The target is a bacterial bleomycin resistance protein.

Target sequence: MAENFVSNLLIPELLCADFNKSLNFYTEILGFEIRYDREEGFAMLEREGVQIMLDQNRSDNWVSGPLEYPYGRGINLQINTTSIVDLYESVKKANARIYLPLKEEWYQANEVMLGCLQFIVLDIDGYMLRFSQDIGTKPV

Starting binder sequence: PRYVDPSDLEVVDEDEDEVDVVLSAKYNPDYIYEVILEAMMVAAGADDEDYSEYYKYFQLLGIEKDPDDENRLRIHLRRKR

Predicted starting complex, target first:
């Protein structure tokens, strides 16, 4: 197969306080697949074409300042999905930290409104994941 | 508690793979999740007080709003194996 793995043009790398707990959350609860990993605590994850890297926080990591929980303050990652109801149920069953429950949202884009169902969950380290499923458009 | 009356939900099109359910009533977008679960229950031919398990039988494909009728919402579902 010519393209078993193709890297996206943007790939977030999230430092984890406990790589094994984070990996379990992303794979077992959120349904990401491991495309490749490394024994020191690194994984390249993919779900419906969305790619995220998890990396165990160590003293030699590249950080722009001290890390304190919750990590990733001021950013949220929008992750599109085609199966948001199932994903939301998985998140609820896991008692994950839901920041915003699943809601219908409409956003203006030029002369149309773009509709989605979305929720926000915090991962193990507090990274804000905004899952979204498109539901169509309507006139402004 | 219920966020829509099941009598306002109607299966309007279906085959062995997909079911369309229409809600003919106002709804609160903050509780769209519960509306979808109610629609799944109706699509299953059920009338239970507890609609929370019906996500197991259907996948949400999409929602269409009627631009001329704010009280009409079409919910597209796919049957799960």
């Amino acid at each position: 197969m010519a393209e078993n793995f193709v890297s996206n043009l943007l790939i977030p790398e999230l430092l984890c306080a406990d790589f094994n707990k984070s990996l379990n959350f992303y794979t077992e609860i959120l349904g990401f697949e491991i495309r490749y990993d490394r024994e020191e605590g690194f994984a390249m994850l993919e779900r419906e074409g969305v790619q995220i890297m998890l990396d165990q926080n160590r003293s030699d990591n590249w950080v722009s300042g001290p890390l304190e929980y919750p990590y990733g303050r001021g950013i949220n990652l929008q992750i599109n999905t085609t199966s948001i109801v199932d994903l939301y149920e998985s998140v609820k069953k896991a008692n994950a930290r839901i920041y915003l429950p699943l809601k219908e949202e409409w956003y203006q884009a030029n002369e149309v409104m773009l509709g989605c169902l979305q929720f926000i969950v915090l991962d193990i380290d507090g990274y804000m994941l905004r899952f979204s499923q498109d539901i169509g458009t309507k006139p402004v | 508690p219920r966020y829509v009356d099941p009598s306002d939900l109607e299966v309007v099109d279906e085959d062995e793979d997909e079911v369309d359910v229409v809600l003919s009533a106002k709804y609160n977008p903050d509780y769209i999740y519960e509306v979808i679960l109610e629609a799944m229950m109706v699509a299953a031919g059920a009338d239970d007080e507890d609609y929370s398990e019906y996500y197991k039988y259907f996948q949400l494909l999409g929602i269409e709003k009627d631009p001329d009728d704010e009280n009409r919402l079409r919910i597209h579902l796919r049957r799960k194996r």

All structures and outcomes here are model predictions, untested by experiment.

## Mutant 1

This mutant combines P29N, L37D, L60I and L61F. Binder P29 and L60 form backbone hydrogen bonds with target E104 and Q133, respectively, and L60 packs against target V85. L61 grazes Q133, while L37 has no steady contact.

Predicted binding deteriorates sharply. No reliable pose emerges, so contacts cannot identify the cause.

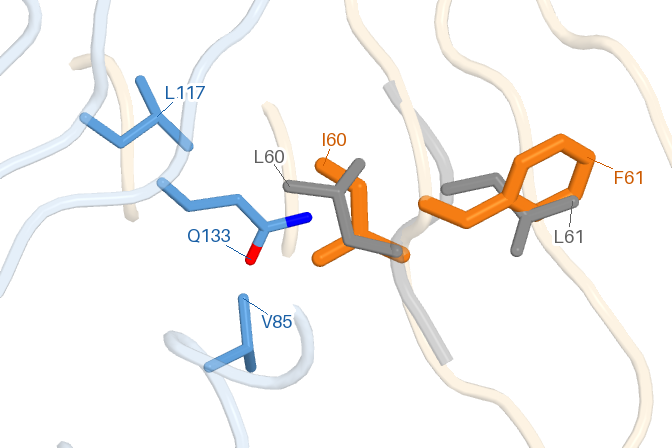
L60I and L61F, overlaid on the parent pose near target V85, L117 and Q133, with old side chains gray, new ones orange and target residues blue. Dashes in these pictures mark polar contacts in a single prediction; the text counts only contacts that most of the models share.

## Mutant 2

Y33I changes a residue in the binder's first helix that packs against target Y88 and L102 and hydrogen-bonds to E89.

Binding is expected to increase greatly, and this becomes the parent sequence. I33 gives up the hydrogen bond and packs against target V85 and Y88, while binder E53, Y55 and L60 gain contacts. A compact hydrophobic side chain may let the surfaces fit together better.

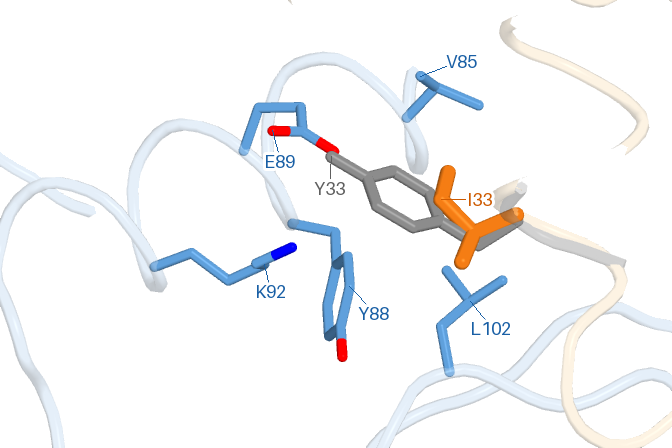
Y33I beside target V85, Y88, E89 and L102.

## Mutant 3

I33L comes with Y55E, K56S and K65Y. Binder I33 touches target V85 and Y88; Y55 contacts D86, E89 and K93; K56 lies near K93; and K65 forms a salt bridge with E104.

Per the model, these mutations probably lower affinity greatly. The pose is uncertain, but losing the salt bridge and placing glutamate beside acidic target residues are plausible costs.

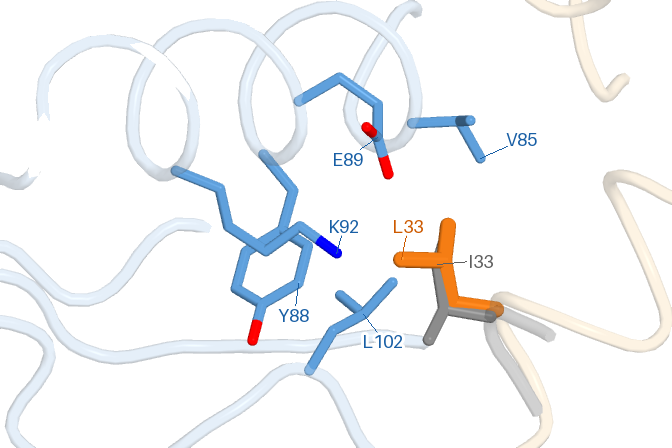
I33L near target V85, Y88 and L102.

## Mutant 4

The mutations are P1R, D30E, L60F and G62Q. Binder P1 has no steady contact, D30 rests against target K103, L60 packs against V85 and L117, and G62 grazes I135.

This sequence is predicted to bind more tightly and becomes the parent. Q62 packs against target I135 and hydrogen-bonds to the D134 backbone. F60 retains the hydrophobic packing, E30 barely reaches K103, and R1 stays free. Q62 may help by filling space that glycine leaves empty, though its effect is not isolated.

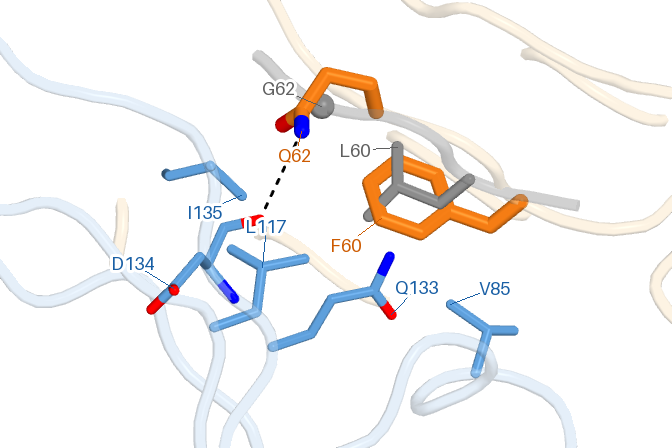
L60F and G62Q near target V85, L117, D134 and I135.

## Mutant 5

Next come E30D, I33T, I63F and K80E. Binder E30 brushes target K103, I33 packs against V85, Y88 and L102, I63 rests on I135, and K80 pairs with D86.

Carrying these mutations, the binder is probably far weaker than its parent. D30 and F63 make packing contacts, but T33 loses target V85 and E80 puts a negative charge beside D86. Reduced hydrophobic contact and charge repulsion could both contribute.

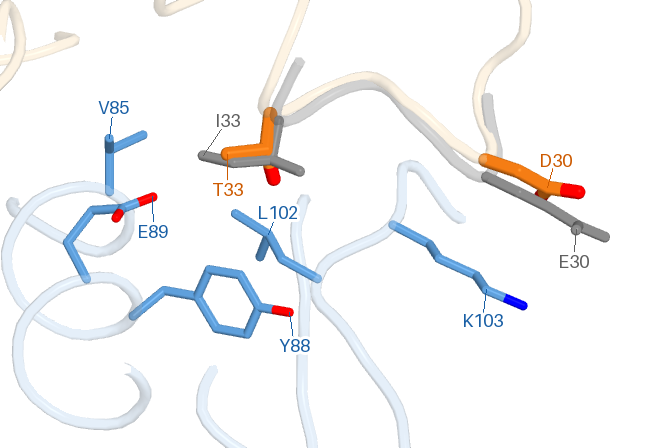
I33T and E30D near target V85, Y88, L102 and K103.

## Mutant 6

S24T, Q59D, F60L and L73S are combined. Binder S24 and L73 lack steady contacts, Q59 grazes target T82 and D86, and F60 packs against V85, L117 and Q133.

Predicted engagement is enhanced, making this the new parent. L60 regains its backbone hydrogen bond to target Q133, but binder L61 and Q62 lose hydrogen bonds, and D59 sits near the like-charged target D86. These mixed changes do not clearly explain the gain.

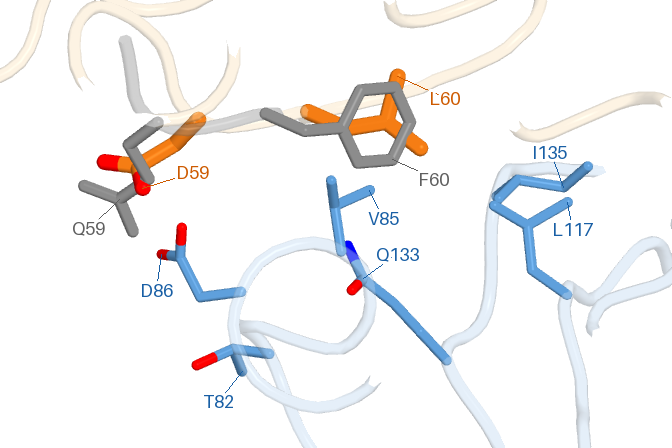
F60L and Q59D near target V85, D86, L117 and Q133.

## Mutant 7

S7E alters a binder loop residue with no steady target contact.

Predicted binding remains comparable, and the parent is kept. E7 also stays clear, so its charge presumably has little to act on.

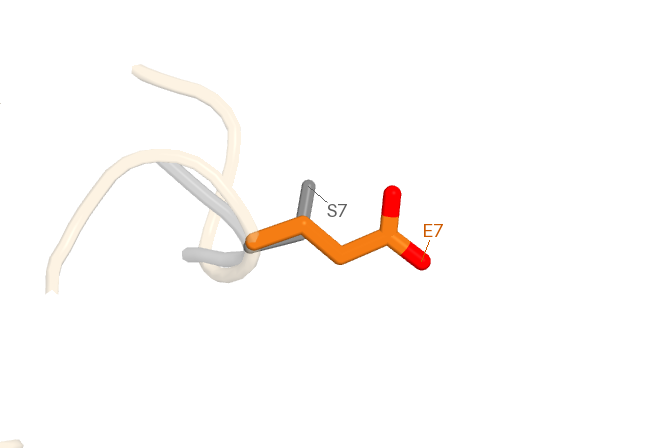
S7E, with no target residue close enough to draw.

## Mutant 8

This mutant carries E30K, I36L, E53R and K80H. Binder E30 packs against target K103 and I36 against V85, while E53 grazes K93 and K80 pairs with D86.

Binding is expected to decrease. K30 still touches target K103, now with matching charge, R53 has no steady contact, and H80 loses the salt bridge. Binder L36 and L60 ease off target V85, although M40 reaches it. Both charge pairing and packing may suffer.

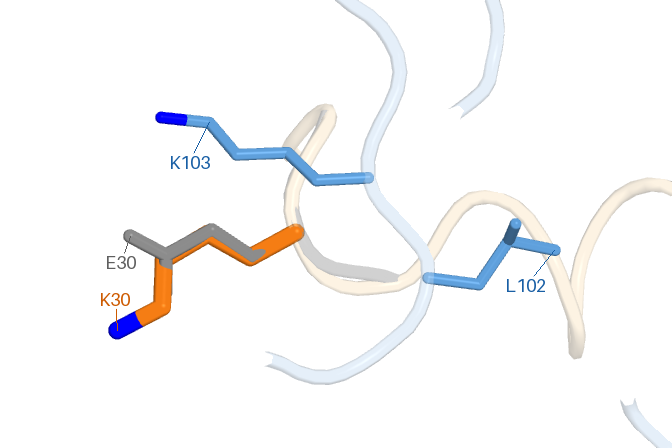
E30K beside target L102 and K103.

## Mutant 9

Here the mutations are L37F, E53R, L61K and K80I. Binder L37, E53 and L61 lightly touch target E89, K93 and D134, respectively, and K80 pairs with D86.

The model suggests lower affinity. F37 gains packing against target E89 and K61 remains peripheral, but I80 cannot form the salt bridge and binder L60 leaves target V85. Mutant 8 shares both losses, making them plausible causes, though it also shares E53R.

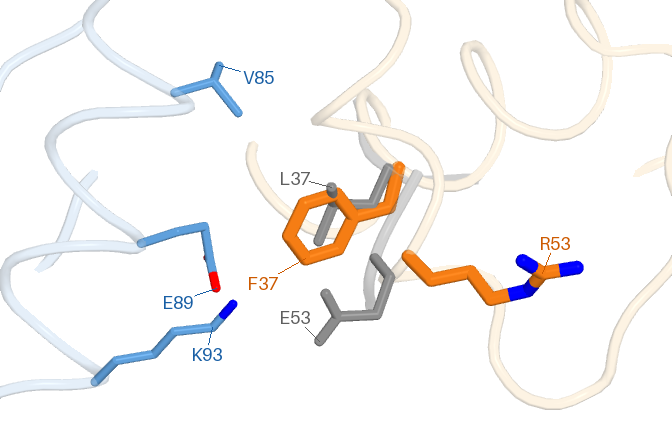
L37F and E53R near target V85, E89 and K93.

## Mutant 10

D13E accompanies three reversions: E30D, I33Y and Q62G. Binder D13 has no steady contact, E30 touches target K103, I33 packs against Y88 and L102, and Q62 rests on I135.

This sequence is predicted to bind more loosely, even though D30 forms a salt bridge with target K103 and Y33 recovers its hydrogen bond to E89. G62 barely reaches I135. The result fits the preference for isoleucine in mutant 2: extra polar contacts need not mean a better fit.

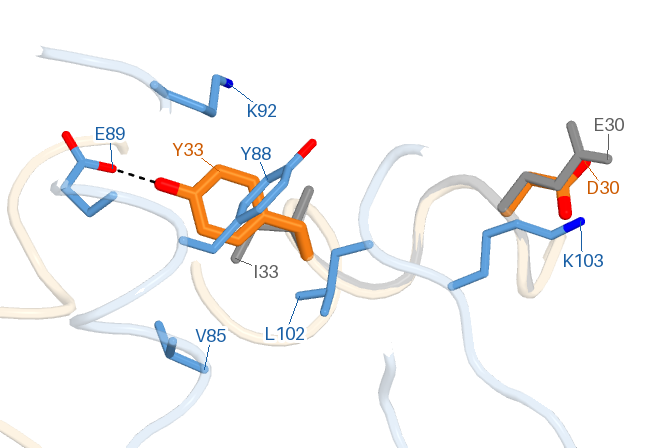
I33Y and E30D near target Y88, E89, L102 and K103.

## Mutant 11

E30D now joins Y55Q, L61G and I63V. Binder E30 touches target K103, while Y55 packs against D86 and E89 and hydrogen-bonds to K93. L61 grazes D134, and I63 contacts I135.

This binder is probably much weaker than the parent. D30 gains a salt bridge and V63 preserves its contacts, but Q55 retains only target E89. Losing tyrosine's broad contact may be costly, and glycine at 61 could loosen the binder's strand.

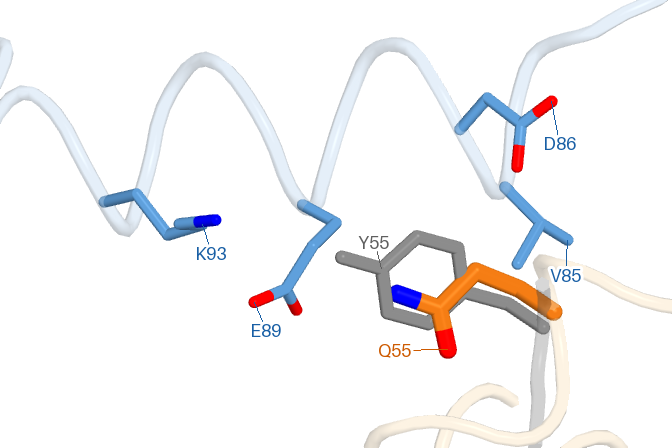
Y55Q near target D86, E89 and K93.

## Mutant 12

D8G removes a charge from a binder loop that has no steady target contact at this position.

Engagement will likely be preserved, and the parent stays. G8 makes no contact either, which suggests the position matters little to the interface.

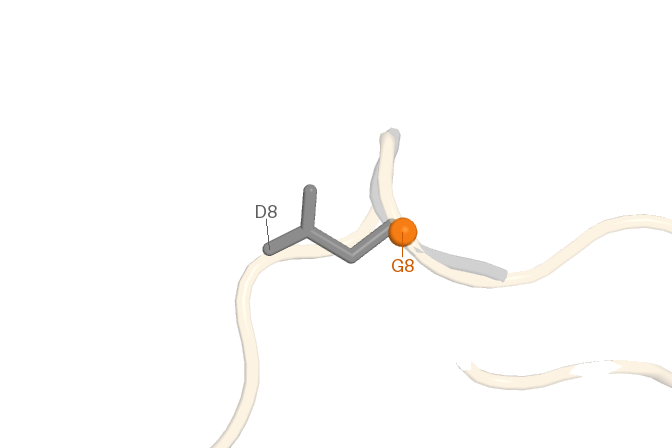
D8G, with no target residue within drawing range.

## Mutant 13

This mutant combines E30T, I33S, Q62W and K65N. Binder E30 touches target K103, I33 contacts Y88 and L102, and Q62 rests on I135. K65 pairs with E104 and packs against W106 and K138.

Predicted binding deteriorates greatly. T30 barely reaches the target, while S33 and W62 keep their partners. N65 trades its salt bridge and packing for a hydrogen bond to target K138. That exchange, plus serine's small hydrophobic surface, may explain the drop.

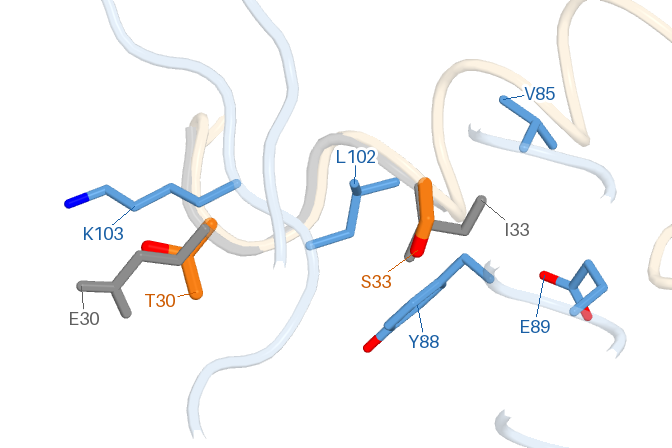
I33S and E30T near target Y88, L102 and K103.

## Mutant 14

The mutations are P29L, L37E, E53D and L60R. Binder P29 contacts target E104, L37 and E53 brush E89 and K93, and L60 packs against V85 and L117.

Binding is expected to fall steeply, and the model finds no dependable pose. Arginine may suit the hydrophobic patch poorly. However, mutant 1 also changes positions 29, 37 and 60, and neither mutant separates their effects.

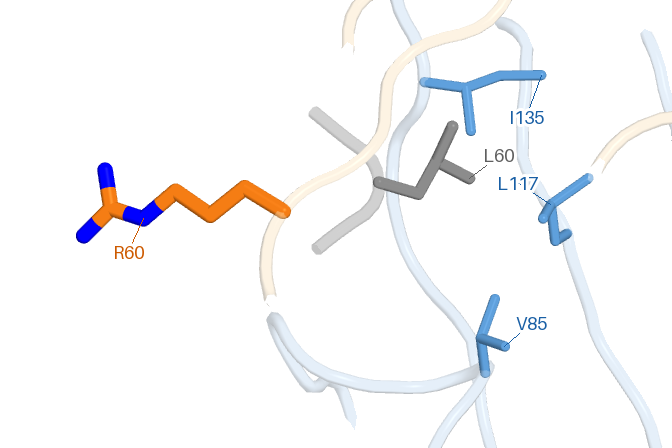
L60R overlaid on the parent pose near target V85, L117 and I135.

## Mutant 15

P67D replaces a binder loop proline that grazes target P139.

Per the model, affinity is probably unaltered, so the parent is retained. D67 packs against P139, but this peripheral contact apparently adds little.

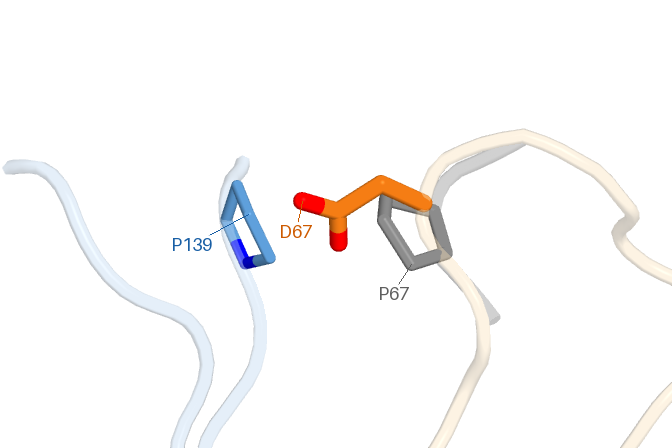
P67D beside target P139.

## Mutant 16

E53P changes a residue in the binder's second helix that barely reaches target K93.

Binding is predicted to be about as tight as before, and the parent stays. P53 has no steady contact, and binder L60 loses its packing against target V85. That contact alone therefore seems insufficient to explain mutants 8 and 9, which points more toward their loss of K80.

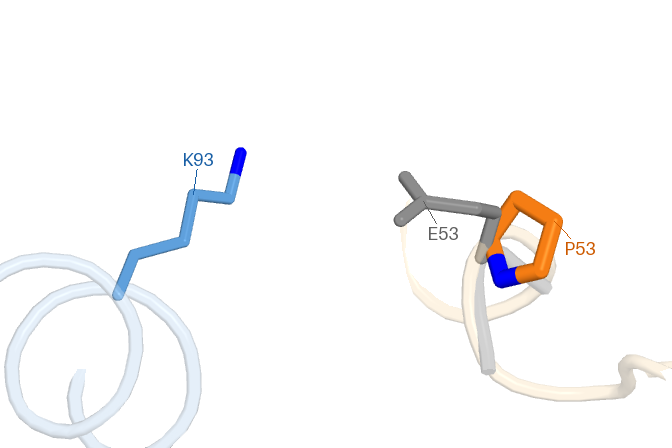
E53P near target K93.

## What the predictions favor

The best design is mutant 6, predicted to bind far better than the start, with a confidently modelled interface. It carries P1R, S24T, D30E, Y33I, Q59D, G62Q and L73S.

Final sequence: RRYVDPSDLEVVDEDEDEVDVVLTAKYNPEYIIEVILEAMMVAAGADDEDYSEYYKYFDLLQIEKDPDDENRSRIHLRRKR

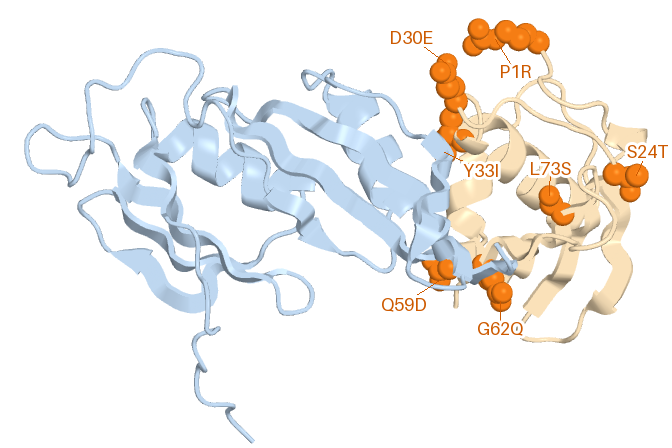
The final complex, with the target pale blue, the binder pale orange and side chains differing from the start shown as orange spheres.

The predictions favor hydrophobic side chains against target V85, Y88, L102, L117 and I135, supplied by binder I32, I33, I36, L60 and I63. Isoleucine over tyrosine at 33 is the only gain isolated by a single mutation. Position 60 accommodates leucine or phenylalanine, and glutamine at 62 adds packing against target I135.

Around this patch, the favored designs keep binder K65 and K80 paired with target E104 and D86, and binder Y55 spanning target D86, E89 and K93. Backbone hydrogen bonds link binder P29, L60 and I63 to target E104, Q133 and I135.

On the evidence of combined mutations, the predictions disfavor small polar residues at binder position 33, a charge at 60, acidic residues at 37, and replacement of P29, Y55, K65 or K80. Positions 7, 8, 53 and 67 tolerate the single mutations tried, with no predicted gain.